Q: A tyrosine juts from a helix beside an exposed strand in our target, a DUF4845 domain-containing protein from Chromatiaceae. How does this 67-residue minibinder meet it?

Target: MLALAAFFVTLLVRMGPSYMTYFQVRSLMDRVIEKPELRGAGTRQVLAAVSRQLYIDGVRTVDKSDFQIKREGNEVFLVLDYQAQEHLGFNVDVLMHFEHRVPFPPRP

Starting binder: QPPPSYAKVVVELEDGDIRIYVYVDDDGRIYLEVVSSGDDDDDPAEEFFEAIALVTRAMVAFLARLA

Folding the sequences together gives this model.
């Protein structure tokens, strides 16, 4: 039981910051897609807005290169895809692969 | 560093929006890959603790295979 508890606490400590950034960026994505000036905007304009919002929010570990605009049928999505890696100890690492997508323009 | 593409997947678990892979490379290094793809409707704290729980289960399953 002590070994499992220690492992669990290690995961909390090592994965926590990366997950906090992930949740922060998901919230950022919602704010960006709600901006009326970006309706009908091209990929460059949207990614510039993302980059500016990342700067305003102080996010340093994620940048505009982690985002894509993808067209799927009649819908367009802002897509986030990035990884973070942390060492847990000994010969064990955790690789956190974060994915999120939001429709763009936002649904009415 | 991400594992090399030839790393052997030993354990694969999935629960909701979270997928776990356990890789072992040629040097014996162990990688626990957590793929999180939740949406805005998910409670962030719940998603985080579910990820930790699933990683823990994956590690236990991996160790059981070594036994």
């Amino acid at each position: 039981m002590l070994a499992l508890a220690a492992f669990f606490v290690t995961l909390l400590v090592r994965m926590g910051p990366s997950y906090m950034t992930y949740f922060q960026v998901r919230s950022l994505m919602d704010r960006v897609i709600e901006k009326p000036e970006l309706r009908g905007a091209g990929t460059r304009q949207v990614l510039a807005a993302v980059s500016r919002q990342l700067y305003i929010d102080g996010v340093r570990t994620v940048d505009k290169s982690d985002f894509q605009i993808k067209r799927e049928g009649n819908e367009v999505f802002l897509v986030l895809d990035y990884q973070a890696q942390e060492h847990l100890g000994f010969n064990v690492d955790v690789l956190m692969h974060f994915e999120h997508r939001v429709p763009f323009p936002p649904r009415p | 560093q991400p594992p090399p593409s030839y790393a052997k997947v030993v354990v694969e678990l999935e629960d909701g929006d979270i997928r776990i892979y356990v890789y072992v490379d040629d040097d014996g290094r162990i990688y626990l890959e957590v793929v999180s793809s939740g949406d805005d409707d998910d409670d962030p704290a719940e998603e985080f603790f579910e990820a930790i729980a699933l990683v823990t289960r994956a590690m236990v399953a991996f160790l059981a295979r070594l036994a």

A: Its third strand pairs with the target's strand, while its helix lies against target side chains including that tyrosine, Tyr19. All structures and outcomes here are computed, not measured.

Q: Binder Ile30 rests against target Val92. Would swapping the starting design for I30H be an improvement?

A: No, a predicted setback. Histidine keeps the backbone pairing and the contact, but its polar ring probably suits valine less well.

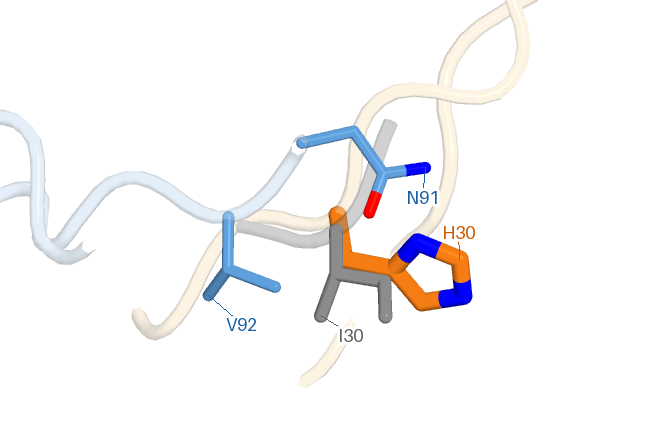
I30H near target Asn91 and Val92, with the old side chain gray, the new one orange and target residues blue. These views use one predicted model apiece and draw its polar contacts as dashes; the description keeps to bonds found in a majority of the models.

Q: Binder Pro3 touches target Leu95. Does P3G raise, lower or preserve binding?

A: It preserves predicted binding. Glycine makes no lasting contact, so this touch seems dispensable.

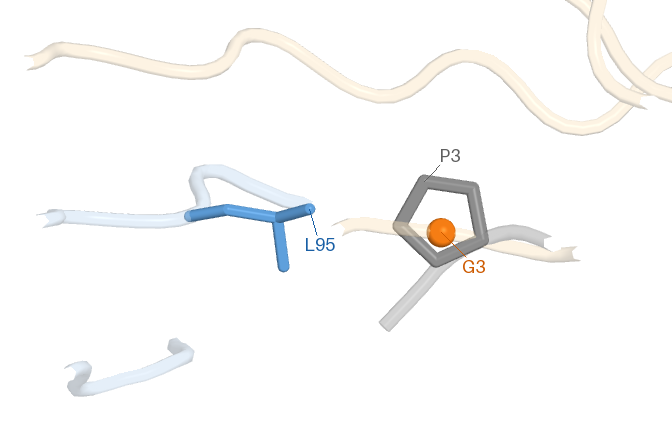
P3G near target Leu95.

Q: Binder Glu33 touches target Leu95, and binder Asp40 hydrogen-bonds to target His100 near the like-charged Asp30. What would you expect from E33R+D40I?

A: Expect roughly unchanged binding. Arginine keeps the leucine contact and bonds to target His97, while isoleucine meets target Arg26 and Asp30. Binder Arg19 loses its salt bridge to target Glu99, so gains and losses may cancel.

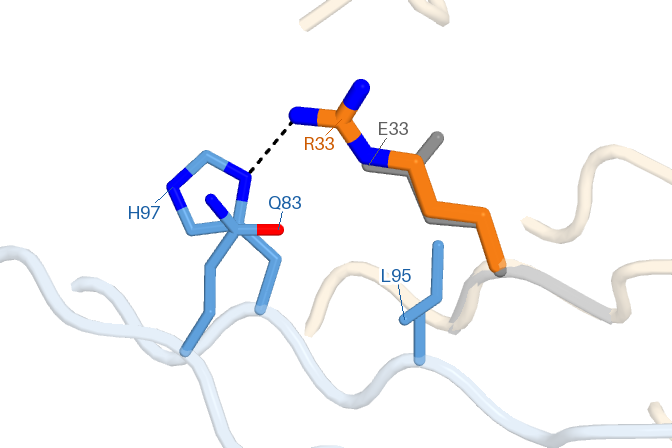
E33R near target Gln83, Leu95 and His97.

Q: Binder Pro2 grazes the target, and binder Asp39 bonds through its backbone to target Arg26. Does P2Y+D39S strengthen or weaken the complex?

A: Neither, in the prediction. Tyrosine reaches target Gln83, but the Arg26 bond and binder Arg19's salt bridge disappear, perhaps offsetting it.

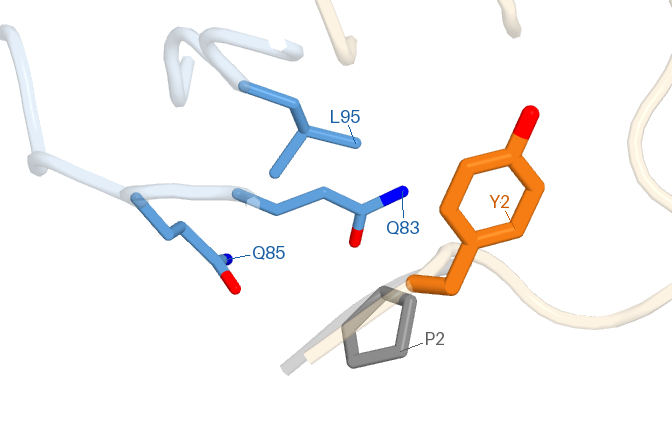
P2Y near target Gln83, Gln85 and Leu95.

Q: Binder Ile52 nestles among target Phe8, Leu11 and Leu12. With Pro2 also replaced, would P2L+I52V improve on the current lead?

A: No, it's predicted to be a lateral change. Leucine only brushes the target, while valine keeps those neighbors and adds target Met15, apparently remaining hydrophobic enough for this patch.

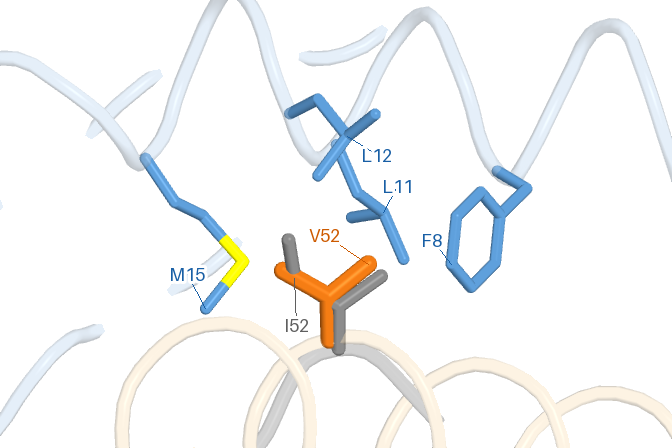
I52V among target Phe8, Leu11, Leu12 and Met15.

Q: Back at binder Glu33, against target Leu95, does E33I raise, lower or preserve binding?

A: Predicted binding is preserved. Isoleucine touches the same leucine, suggesting that the negative charge is unnecessary.

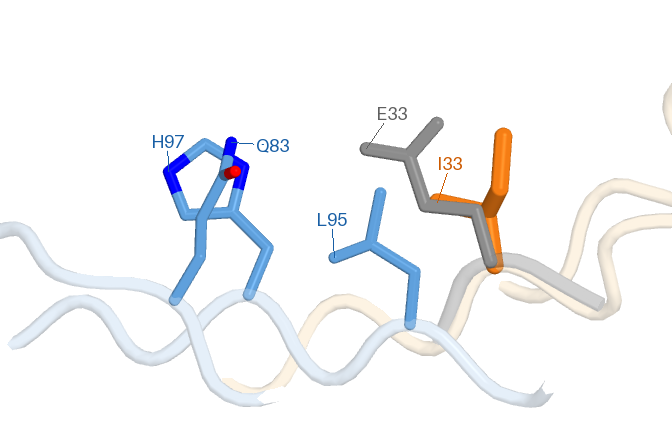
E33I near target Gln83, Leu95 and His97.

Q: Binder Ser36 hydrogen-bonds to target Tyr19 and sits against Tyr22 and Phe98. What should we expect from S36N?

A: Expect about the same binding. Asparagine keeps the Tyr19 bond and adds one to target His97's backbone, so another compact polar side chain seems to fit.

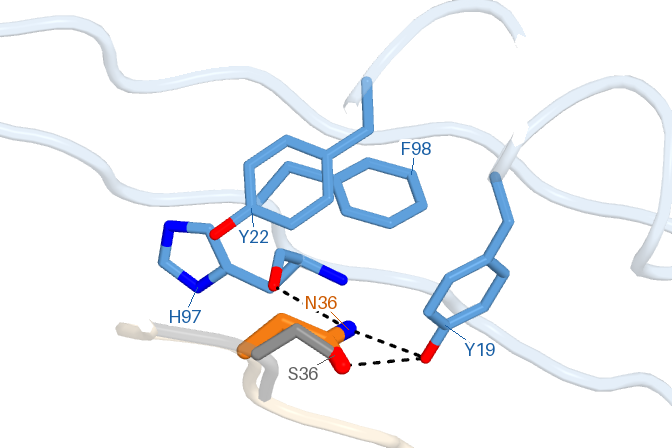
S36N near target Tyr19, Tyr22, His97 and Phe98.

Q: Binder Glu47 touches target Phe23 and forms a salt bridge with Arg26. Does E47F strengthen or weaken the complex?

A: It strengthens the modelled complex and becomes the current lead. Phenylalanine lies against target Tyr19 and Phe23, while binder Asp42 takes over the salt bridge. The gain probably comes from covering aromatic surface without leaving the arginine unpaired.

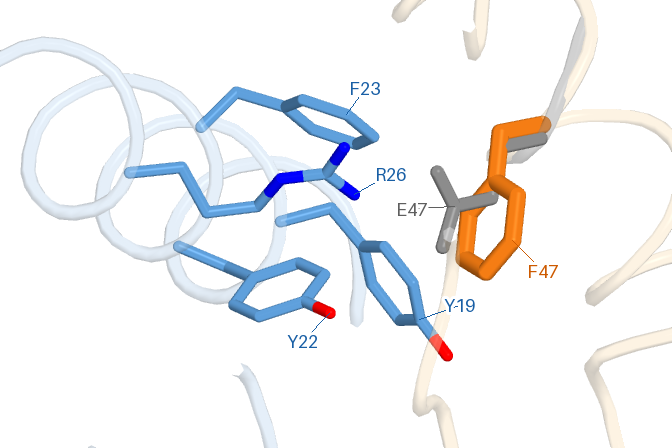
E47F near target Tyr19, Tyr22, Phe23 and Arg26.

Q: Binder Asp40 bonds to target His100. Would D40P improve the current lead?

A: No, the prediction is a setback. Proline touches target Arg26, but the surrounding loop loses its bonds to that arginine and to target Tyr22. The rigid ring may distort the loop.

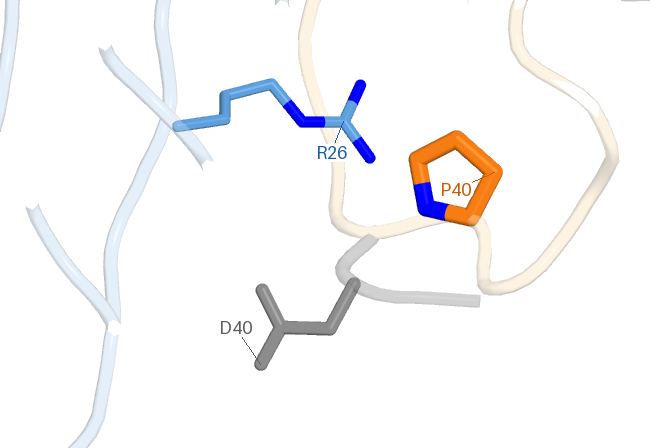
D40P near target Arg26, with the old binder laid onto the new pose.

Q: Binder Arg29 skims target Asn91, and binder Phe47 covers target Tyr19 and Phe23. Does R29K+F47Q raise, lower or preserve binding?

A: It lowers predicted binding. Lysine pairs with target Asp93 and glutamine bonds to target Arg26, but position 47 leaves Tyr19 and binder Asp42's salt bridge breaks. Losing the ring is a plausible cause, though the substitutions aren't separated.

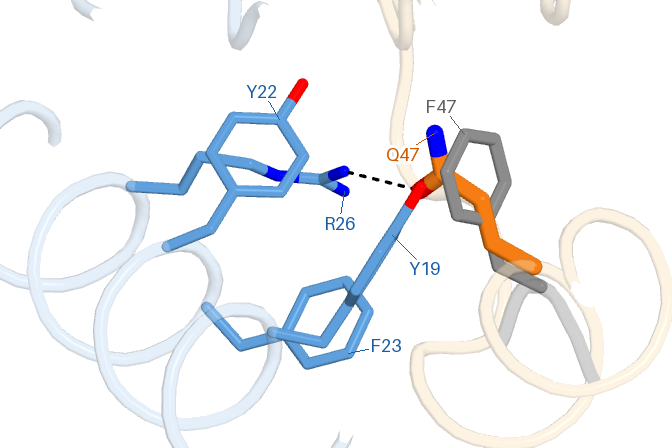
F47Q near target Tyr19, Tyr22, Phe23 and Arg26.

Q: Binder Leu32 contacts target Phe7, Val92 and Val94, and binder Ser36 bonds to target Tyr19. What would you expect from L32N+S36Y?

A: Expect much weaker binding. Asparagine gives up Phe7 and Val92. Tyrosine bonds to target Arg26 instead of Tyr19, and binder Gly38 loses its backbone bonds. Lost hydrophobic contact and crowding could both contribute.

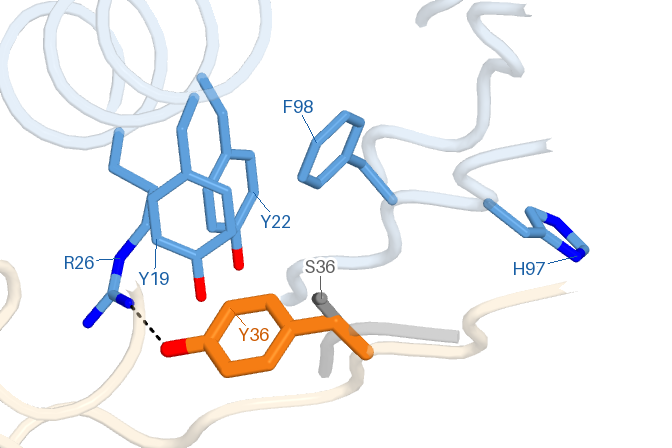
S36Y near target Tyr19, Tyr22, Arg26, His97 and Phe98.

Q: Binder Ile30 touches target Val92, and binder Pro44 touches target Phe23. Does I30Q+P44Y strengthen or weaken the complex?

A: It is predicted to weaken it. Both contacts persist and tyrosine bonds to target Ser27, but binder Leu32 leaves Val92 and Asp42 loses its salt bridge. This fits a hydrophobic preference at position 30, although tyrosine may share the blame.

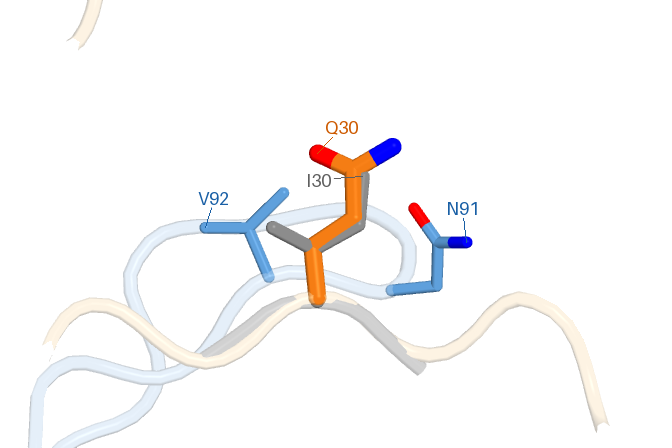
I30Q near target Asn91 and Val92.

Q: Binder Tyr31 lies over target Asp93 and Leu95, and binder Glu33 shares that leucine. Would Y31W+E33K improve the current lead?

A: Yes, a predicted improvement, and both substitutions carry forward. Tryptophan extends to target Gln85, while lysine keeps the leucine contact. The broader ring may cover the strand better, but neither substitution is tried alone.

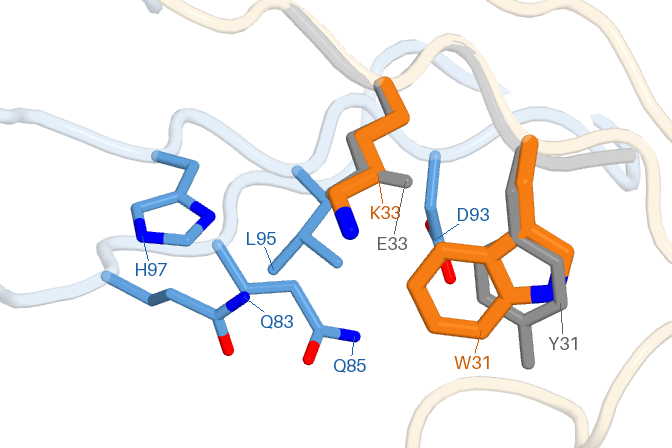
Y31W+E33K near target Gln83, Gln85, Asp93, Leu95 and His97.

Q: Binder Val9 has no persistent target contact. Does V9K raise, lower or preserve binding?

A: Predicted binding falls. Lysine makes no lasting contact either, so the interface doesn't explain it. The binder's own fold may be disturbed.

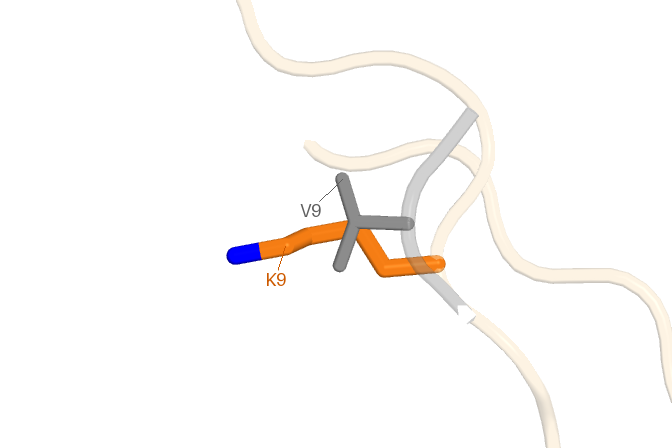
V9K, with no target residue close enough to draw.

Q: Binder Ser36 bonds to target Tyr19, and binder Ile52 meets target Phe8, Leu11 and Leu12. What should S36I+I52V do?

A: Expect far weaker binding. Valine keeps those neighbors, but isoleucine cannot make the Tyr19 bond, and binder Val55 leaves target Phe7. Since I52V was tolerated in an earlier mutant, suspicion falls on position 36.

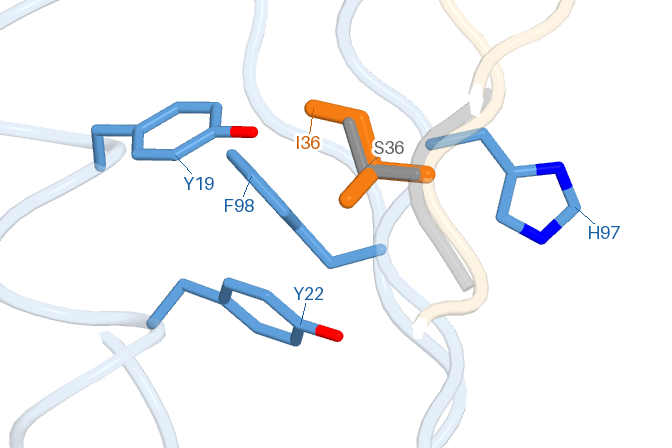
S36I near target Tyr19, Tyr22, His97 and Phe98.

Q: Binder Ser37 touches target Glu99. Does S37K strengthen or weaken the complex?

A: Neither, by prediction, so serine stays. Lysine forms a salt bridge with Glu99, but such pairs often gain little when exposed to water.

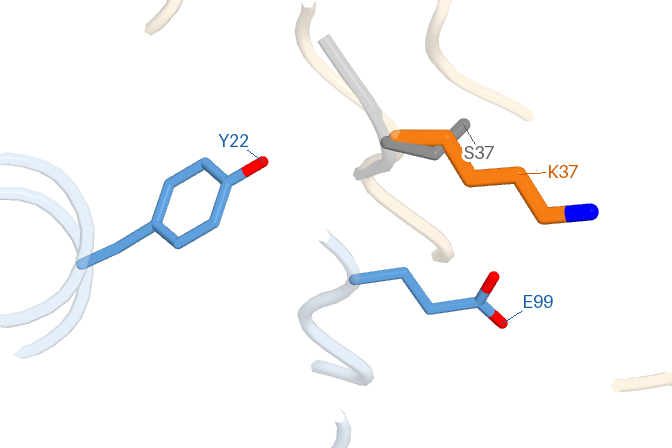
S37K near target Tyr22 and Glu99.

Q: Would S36I alone, replacing the serine bonded to target Tyr19, improve the current lead?

A: No, a large predicted setback. Isoleucine keeps the backbone pairing and touches target Tyr19, Tyr22 and Phe98, yet the side-chain hydrogen bond is gone. With asparagine tolerated, this points to a need for polarity, though isoleucine's branching may also fit badly.

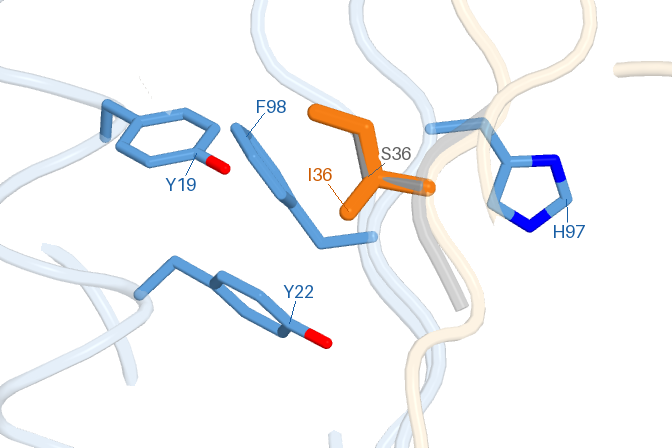
S36I alone near target Tyr19, Tyr22, His97 and Phe98.

Q: Binder Gly38 bonds through its backbone to target Tyr22 and His100. With Ser36 also replaced, does S36I+G38A raise, lower or preserve binding?

A: It sharply lowers predicted binding. Isoleucine loses contact with target Tyr19, and alanine loses glycine's bonds. S36I alone is already very costly, so alanine's share is unclear.

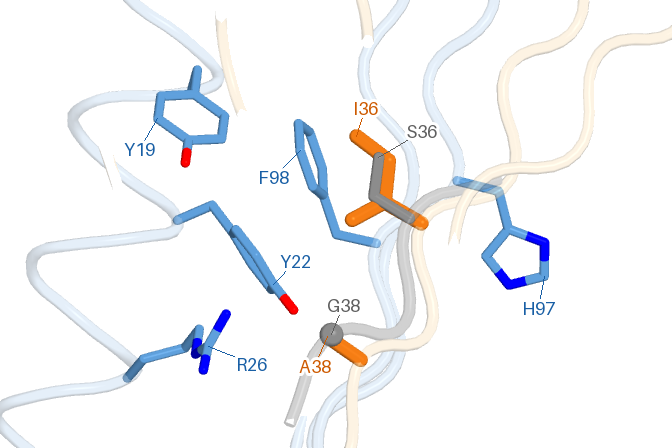
S36I+G38A near target Tyr19, Tyr22, Arg26, His97 and Phe98.

Q: Binder Ala53 grazes target Phe8, while binder Ser36 holds target Tyr19. What would you expect from S36I+A53S?

A: Expect much weaker binding. The new serine still only brushes Phe8, and isoleucine loses Tyr19, which probably explains most of the drop.

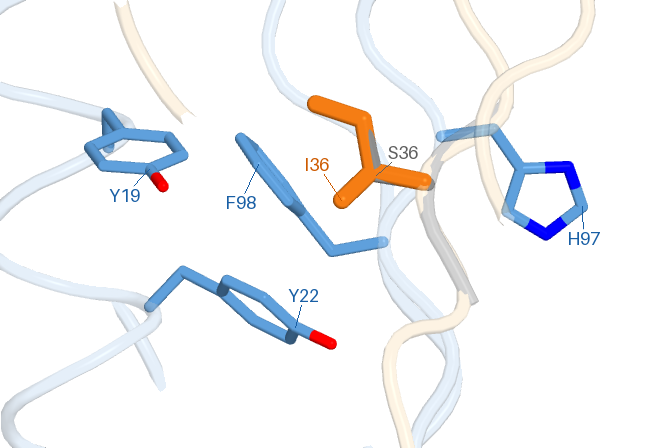
S36I near target Tyr19, Tyr22, His97 and Phe98.

Q: Which design is best overall?

A: The one carrying Y31W+E33K+E47F, with a confidently modelled interface and far better predicted binding than the start.

Final binder: QPPPSYAKVVVELEDGDIRIYVYVDDDGRIWLKVVSSGDDDDDPAEFFFEAIALVTRAMVAFLARLA

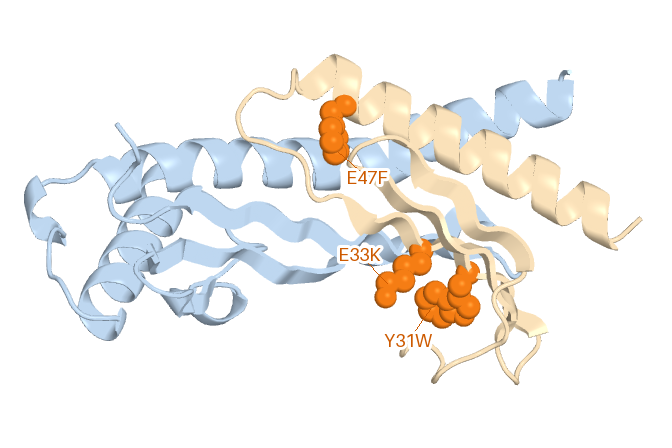
The final complex, with the target pale blue, the binder pale orange and side chains that differ from the start as orange spheres.

Q: What does this target want from a binder?

A: The predictions favor backbone pairing from binder positions 30, 32, 34 and 36 to the target stretch from Asn91 to Glu99. Position 30, and probably 32, prefers a hydrophobic side chain by target Val92. Tryptophan at 31 with lysine at 33 suits the surface around target Leu95. Position 36 needs a compact polar side chain that can bond to target Tyr19, and 47 favors an aromatic ring against Tyr19 and Phe23. Binder Phe48, Ile52, Val55 and Met59 cover the target's hydrophobic helix, while the loop from 38 to 42 engages target Tyr22, Arg26 and His100.

The predictions argue against isoleucine at 36, histidine at 30, proline at 40 and lysine at 9, and give little reward for an added salt bridge at 37.